Side-chain replacements in a nanobody against a DUF4406 domain-containing protein

The nanobody covers a largely hydrophobic surface of this DUF4406 domain-containing protein, formed by one side of a helix, the neighboring strands and their adjoining loops. All structures and binding outcomes here are computed predictions, not measurements.

Target: MKIYISGKISGTDLTETRKRFAAVAKVMKRLGVEPVNPLENGLSEHDSWEAHMLKDIADLLQCKAIYMLQGWQESKGARIEYYIATKKRMPIMYEVEQAMISENE

Starting nanobody: EVQLVESGGGLVQAGGSLRLFCAASGFTISLYSMAWLRQAPGKRREWVALIDRGGRTAYADSVKDRFTISRDNAKNTVSLQMNSLKPEDTAIYFCARILTGAYPLWGQGTQVTVSS

Co-folded model of the target and the binder:
């Protein structure tokens, strides 16, 4: 079972963000899940935002579920991924349990 | 005290059916994503079924169309209907609550043995 890890990447301390995604991926592997980590997809900080989003969406569409990291609401990319998961009726999991997101947010 | 207790395991012939149950206490399952995992001796743990708070489900390809996860928020239970069972489905089955930042909470498991 592939699960996509979604969260804020742009505008963050990339060293710390890589650690956060890797730690979640490590836990997922111990649980018998195949984590899909967008920071390990072969693209770099030198690739455009659009190139990242295209690859990320393609990878997301191969997953069974999405896992939303804390602070995902502040990320345009993660919000797009969330919307796609909602429309595809994918299970959505949260690193931090939160109230349902209203359309007025 | 927070716990999950699995039940309904047993011995069944290949092609048979079995229904597993998971009773939660000390918390309300309605607020969480829940899952069934399994582990056979000498093998890695695998996720077989997942259900989110909104009732969306996902299944491992090995069990898709044979297993059905469901939740009963009123009874605070999760269940797994297992049809067309195969010897490869033999494992200890665990119910799990998905947690933030930590290991999921899971129970002691229930043994399912499928004979050929």
């Amino acid at each position: 079972m592939k699960i996509y890890i979604s969260g804020k990447i742009s505008g963050t301390d990339l060293t710390e963000t890589r650690k956060r995604f890797a730690a979640v991926a490590k836990v997922m592997k111990r649980l018998g899940v195949e984590p899909v980590n967008p920071l390990e997809n072969g693209l770099s900080e030198h690739d455009s935002w659009e190139a990242h989003m295209l690859k990320d969406i393609a990878d997301l569409l191969q997953c069974k579920a999405i896992y939303m990291l804390q602070g995902w609401q502040e990320s345009k990319g993660a919000r797009i991924e969330y919307y796609i998961a909602t429309k595809k009726r994918m299970p959505i999991m949260y690193e931090v349990e939160q109230a349902m997101i209203s359309e007025n947010e | 005290e927070v716990q999950l207790v699995e039940s309904g395991g047993g011995l069944v012939q290949a092609g048979g059916s079995l229904r597993l149950f998971c009773a939660a206490s000390g918390f309300t399952i309605s607020l969480y994503s829940m899952a069934w995992l399994r582990q056979a001796p000498g093998k890695r743990r695998e996720w077989v079924a997942l259900i989110d708070r909104g009732g969306r489900t996902a299944y491992a390809d090995s069990v898709k169309d044979r297993f059905t996860i469901s939740r009963d928020n009123a009874k605070n239970t999760v269940s797994l209907q297992m049809n067309s069972l195969k010897p490869e489905d033999t494992a200890i089955y665990f119910c799990a609550r998905i947690l933030t930042g930590a290991y999921p909470l899971w129970g002691q498991g229930t043994q399912v043995t499928v004979s050929s």

Numbering runs sequentially along each chain, without an antibody scheme. At the start, binder framework residue W47 lies against target M1, I3, L31, V33 and M93, and binder D61 forms a salt bridge with target K64. CDR2 covers target R89 to I92, while CDR3 reaches target L31 and M93. Each candidate is made from, and compared with, the best design so far, called the parent sequence.

Candidate 1. With D52N/R53M/G54D/A58V in CDR2, predicted affinity falls far below that of the parent sequence. In the parent, binder D52 and R53 hydrogen-bond to the backbone of target I92 and Q98, respectively, A58 rests on target K64 and P91, and G54 has no stable contact. The candidate cannot be placed reliably on the target, so no single replacement can be blamed.

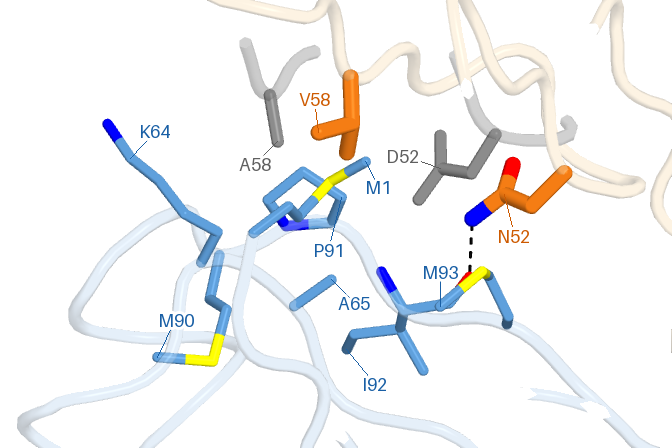
A58V and D52N near target K64, P91 and I92, with old side chains in gray, new ones in orange and target residues in blue. Only one of the repeated predictions is pictured each time, with dashes for its possible hydrogen bonds; a bond that most other predictions lack is treated as absent in the text.

Candidate 2. In the L99G variant, the modelled interaction with the target is strengthened. The CDR3 leucine only grazes target Y67, whereas the glycine hydrogen-bonds to it through the backbone, as binder G101 now does too. Binder A102 gains contact with target M28, and binder R53 with target Y94. Removing a bulky side chain probably lets the loop settle closer. L99G is carried forward.

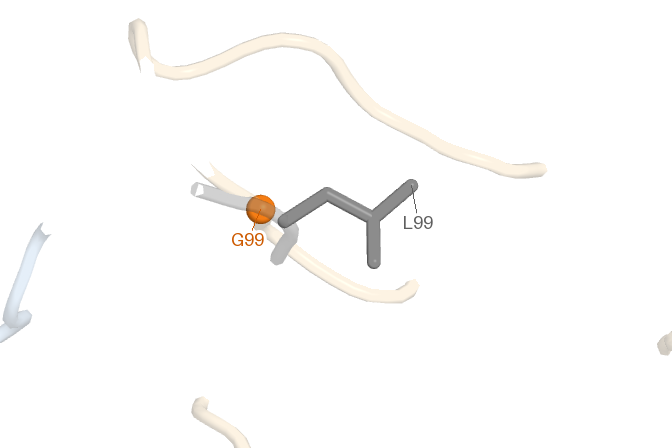
L99G, with no target residue near enough to be drawn.

Candidate 3. Predicted binding after A102L moves neither up nor down. This CDR3 position keeps its contacts with target M28 and Y67, and the longer side chain also reaches V27 on the target helix. Losses elsewhere, including the bond from binder G99 to target Y67, may offset that gain. The parent sequence stays.

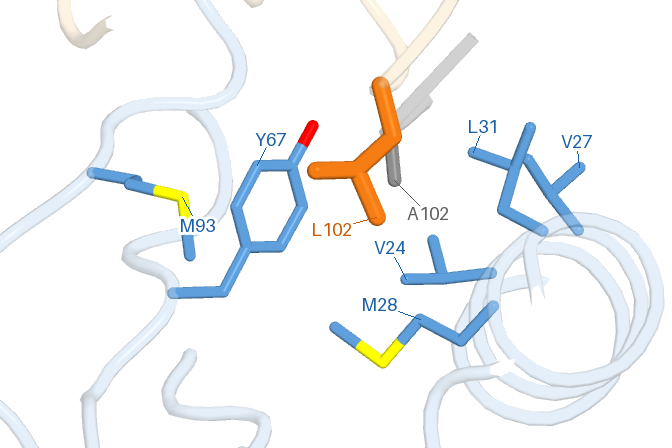
A102L beside target V27, M28 and Y67.

Candidate 4. T100P brings a predicted decline from the parent sequence. The CDR3 threonine lies against target E95, which the proline hardly reaches. Binder G99 also loses its bond to target Y67, and binder A102 shifts from target M28 to V27. Proline's restricted backbone may distort the loop.

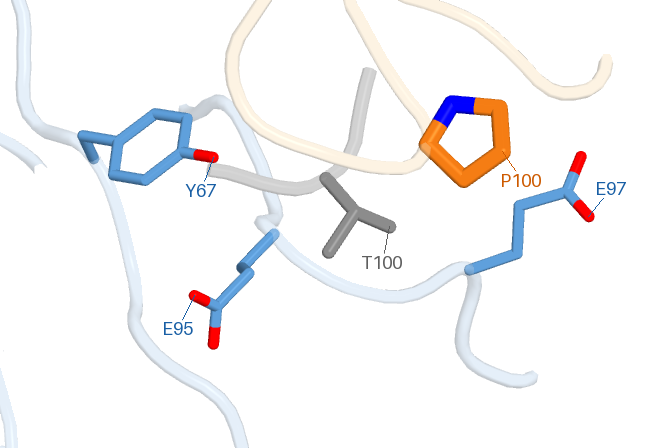
T100P near target Y67, E95 and E97.

Candidate 5. Computed affinity after D52L/T57W stands far below that of the parent sequence, and no credible pose emerges. Leucine cannot make the side-chain hydrogen bond that binder D52 offers the backbone of target I92. Tryptophan adds bulk where binder T57 only brushes target P91. Either CDR2 replacement could be responsible.

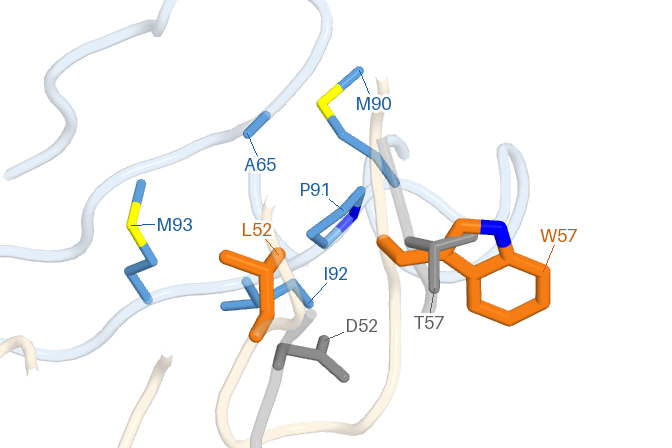
D52L/T57W laid onto the parent's pose, near target M90, P91 and I92.

Candidate 6. The S33D variant's affinity is estimated to be lower than that of the parent sequence. Serine and aspartate at this CDR1 position both touch target M93. A charge beside a nonpolar methionine could be costly, but the unchanged contacts do not explain the result.

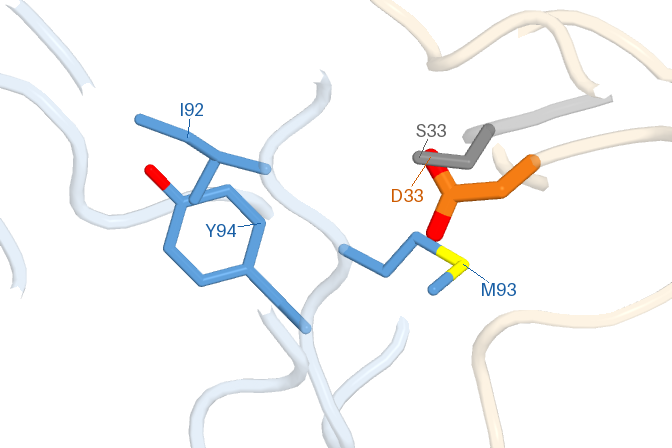
S33D beside target I92, M93 and Y94.

Candidate 7. With R56Y/G101Y, predicted affinity decreases relative to the parent sequence. In CDR2, the tyrosine keeps the arginine's contacts with target R89 and P91 but loses M90. In CDR3, Y101 retains the backbone bond to target Y67 and adds contact with target A23 and V24. The extra helix coverage does not make the pair favorable, though their separate effects are unknown.

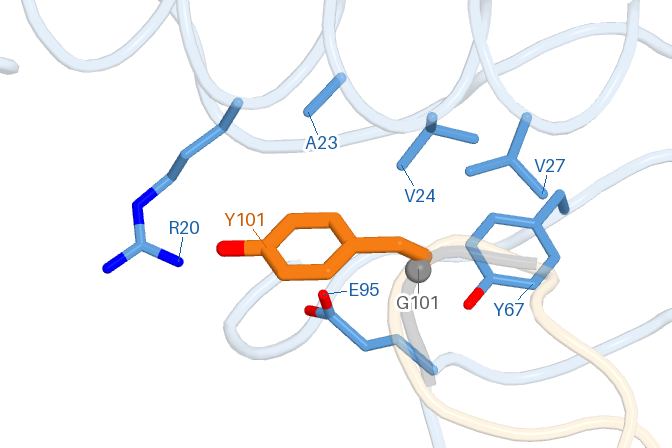
G101Y near target A23, V24 and Y67.

Candidate 8. In the A58L/P104S variant, the modelled interaction is weakened. The larger residue at CDR2 position 58 stays on target K64 but trades P91 for M1. In CDR3, serine gives up the proline's contact with target L31. Binder W47 also loses target I3 and L31, so poorer coverage of the hydrophobic surface is a plausible cause.

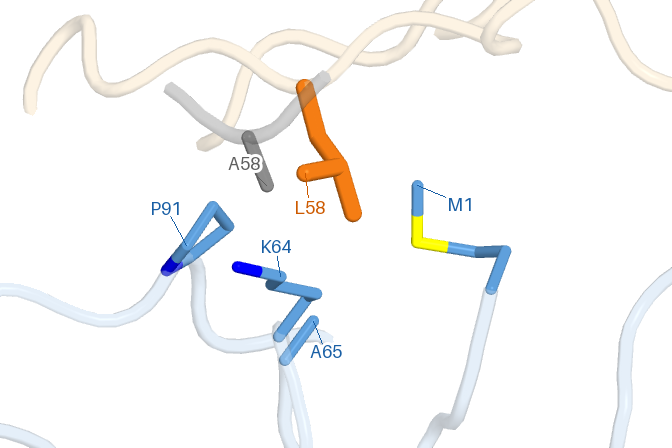
A58L among target M1, K64 and P91.

Candidate 9. Predicted binding after D52N/R53Q/T57A/G99P moves sharply downward, and the pose shifts. Binder N52 still bonds to the backbone of target I92 but leaves P91. Binder Q53 lacks the arginine's contact with target Y94, while position 57 remains marginal. Proline, which has no backbone NH, loses the glycine's bond to target Y67, and binder G101 loses its own. Keeping the I92 bond is evidently not enough.

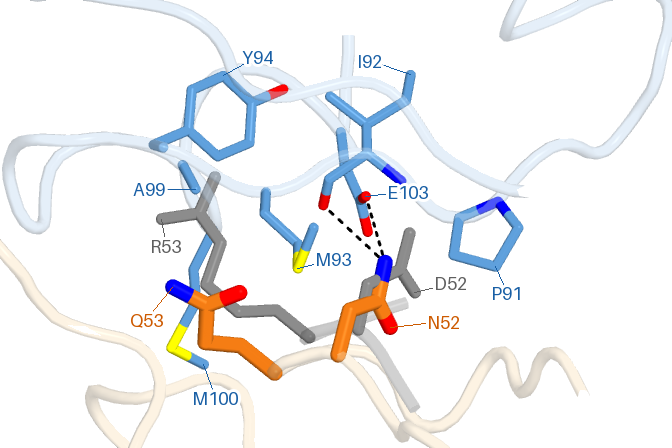
D52N and R53Q near target P91, I92 and Y94.

Candidate 10. L31Q/D52S in the binder gives a steep predicted decline from the parent sequence. The CDR1 glutamine rests on M100 in the target's tail, which the leucine only skims at I101 and S102. Binder S52 still touches target P91 but no longer bonds to I92, perhaps because serine is too short. CDR3 also rearranges, losing the bond from G99 to target Y67.

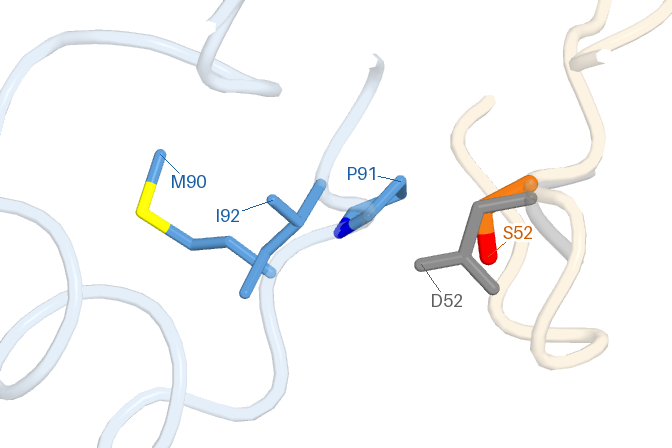
D52S beside target M90, P91 and I92.

Candidate 11. Computed affinity after I29V/S33D/A102L/Y103R stands above that of the parent sequence. Binder position 29 remains off the target, and D33 stays on target M93. Binder L102 adds target V27 but loses its backbone bond to Y67, while R103 gives up the tyrosine's contact with V27. Elsewhere, binder L50 gains target M1 and binder T100 gains target V96. Alone, S33D was unfavorable and A102L neutral, so the gain may come from the other replacements or from the combination. All four are carried forward.

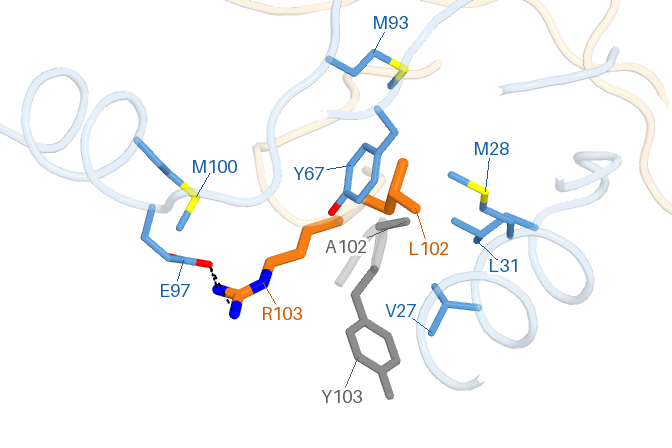
A102L and Y103R near target V27, M28, Y67 and E97.

Candidate 12. The Y59D/G101D variant's affinity is estimated to be close to that of the parent sequence. In CDR2, D59 turns a glancing contact with target K64 into a salt bridge and a backbone hydrogen bond. In CDR3, D101 loses the glycine's backbone bond to target Y94 and sits loosely by the acidic target E95. Gain and loss may cancel, and the parent sequence stays.

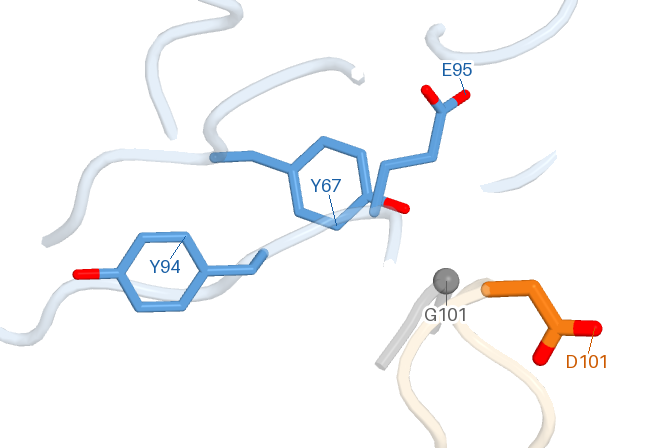
G101D near target Y67, Y94 and E95.

Candidate 13. With G54A/T100Y, predicted affinity increases relative to the parent sequence. Binder position 54 makes no lasting target contact either way. Binder Y100 keeps the threonine's contacts with target V96 and E97 and extends to target Y94. The broad aromatic ring is the likelier contributor, although alanine could help by stiffening CDR2. Both replacements are carried forward.

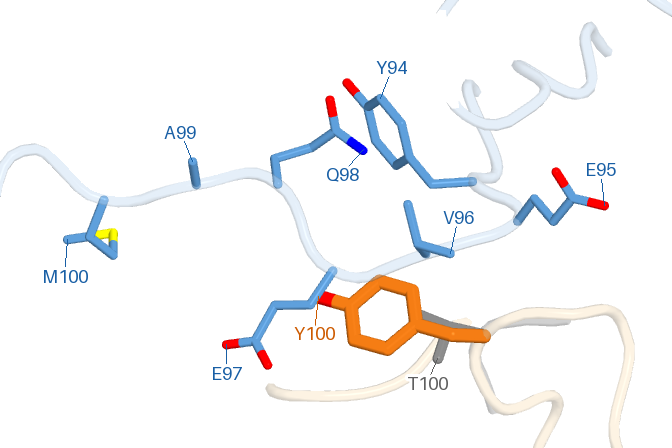
T100Y beside target Y94, V96 and E97.

Candidate 14. In the D52Y/R56M variant, the modelled interaction is greatly weakened, leaving no dependable pose. In the parent, binder D52 bonds to the backbone of target I92, and R56 lies along target R89 to I92. Tyrosine may be too large for the aspartate's place, and methionine lacks the arginine's charged tip, but the two effects cannot be separated.

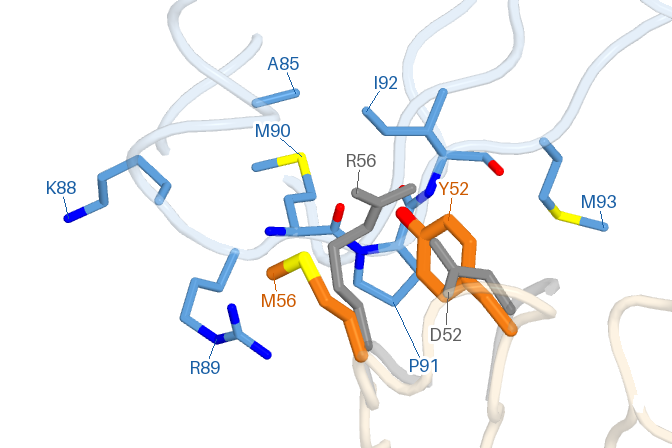
D52Y/R56M laid onto the parent's pose, near target R89, M90, P91 and I92.

Candidate 15. Predicted binding after D33S/P104A is essentially unmoved. The restored CDR1 serine still touches target M93. Binder A104 largely withdraws from target L31, and binder I98 loses target M93. Since serine was preferred in candidate 6, it may offset a small loss here, or neither replacement may matter much. The parent sequence stays.

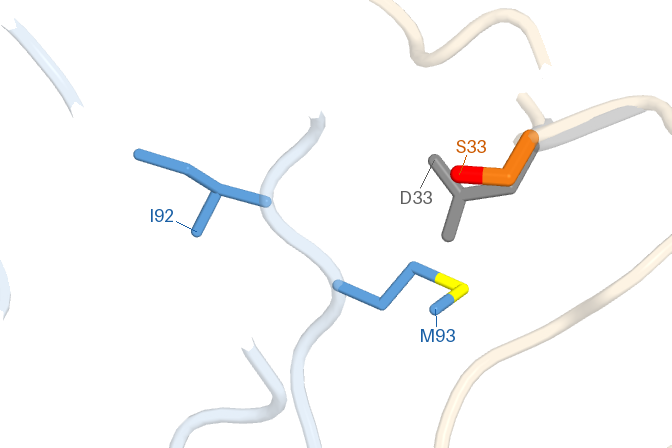
D33S beside target I92 and M93.

Candidate 16. Y100F yields a predicted decline from the parent sequence. Only a hydroxyl is removed, yet the ring leaves target Y94, V96 and E97 for the hydrophobic patch around target I3, M28, L31 and M93. Binder W47 and L50 lose target M93, and binder G101 loses its backbone bond to target Y94. The hydroxyl may favor the more polar site, while the fully nonpolar ring competes with the rest of the binder for the patch.

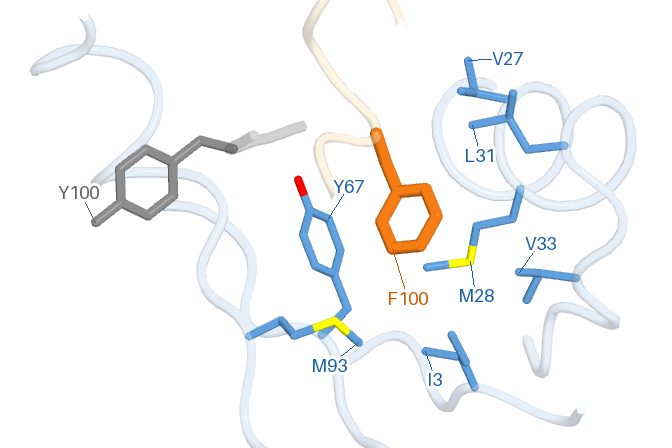
Y100F near target I3, M28, L31 and M93, with the old binder laid onto the new pose.

Candidate 17. Computed affinity after L50N/T57S/Y59D/Y100T stands far below that of the parent sequence, with no trustworthy pose. Binder positions 57 and 59 are peripheral, and Y59D and T100 have each been tolerated in other designs. Suspicion therefore falls on L50N, which puts a polar amide where leucine covers target M1, P91 and M93, though it is not tested alone.

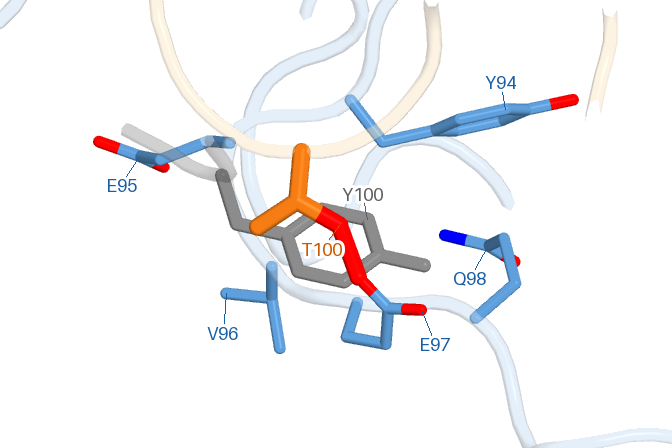
Y100T near target Y94, V96 and E97.

The best design overall is candidate 13, which carries I29V/S33D/G54A/L99G/T100Y/A102L/Y103R. Its interface is modelled with confidence, and its predicted binding is far stronger than that of the starting nanobody.

Final nanobody: EVQLVESGGGLVQAGGSLRLFCAASGFTVSLYDMAWLRQAPGKRREWVALIDRAGRTAYADSVKDRFTISRDNAKNTVSLQMNSLKPEDTAIYFCARIGYGLRPLWGQGTQVTVSS

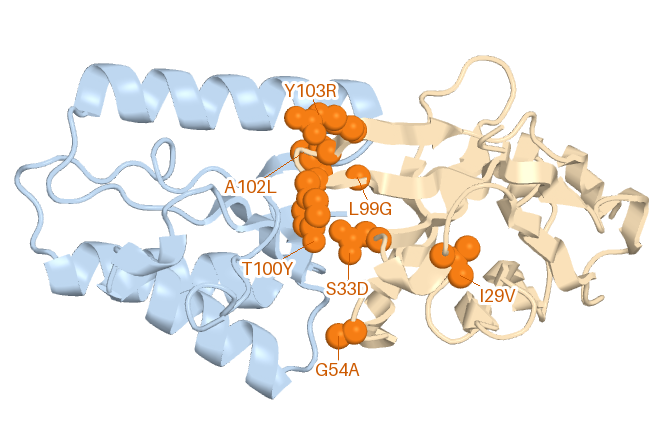
The final complex, with the target in pale blue, the binder in pale orange and side chains that differ from the start as orange spheres.

The predictions favor nonpolar cover for the target's hydrophobic surface. Binder W47, L50 and I98 surround target M93, binder W47, P104 and W106 meet target L31, and binder L102 lies on target V27, M28 and Y67. At the polar margins, they favor keeping binder D52 against the backbone of target I92, the long R56 along target R89 to I92, and the acidic D61 beside target K64. Every candidate replacing D52 fares far worse, although each also carries other replacements.

In CDR3, the predictions favor glycine at 99, tyrosine at 100 against target Y94, V96 and E97, and glycine at 101, whose backbone pairs with target Y94 and E95. They disfavor proline or phenylalanine at 100 and, less certainly, proline at 99, a polar residue at 50 and a larger one at 58. Added contacts are not in themselves a predicted gain, particularly when existing ones are displaced.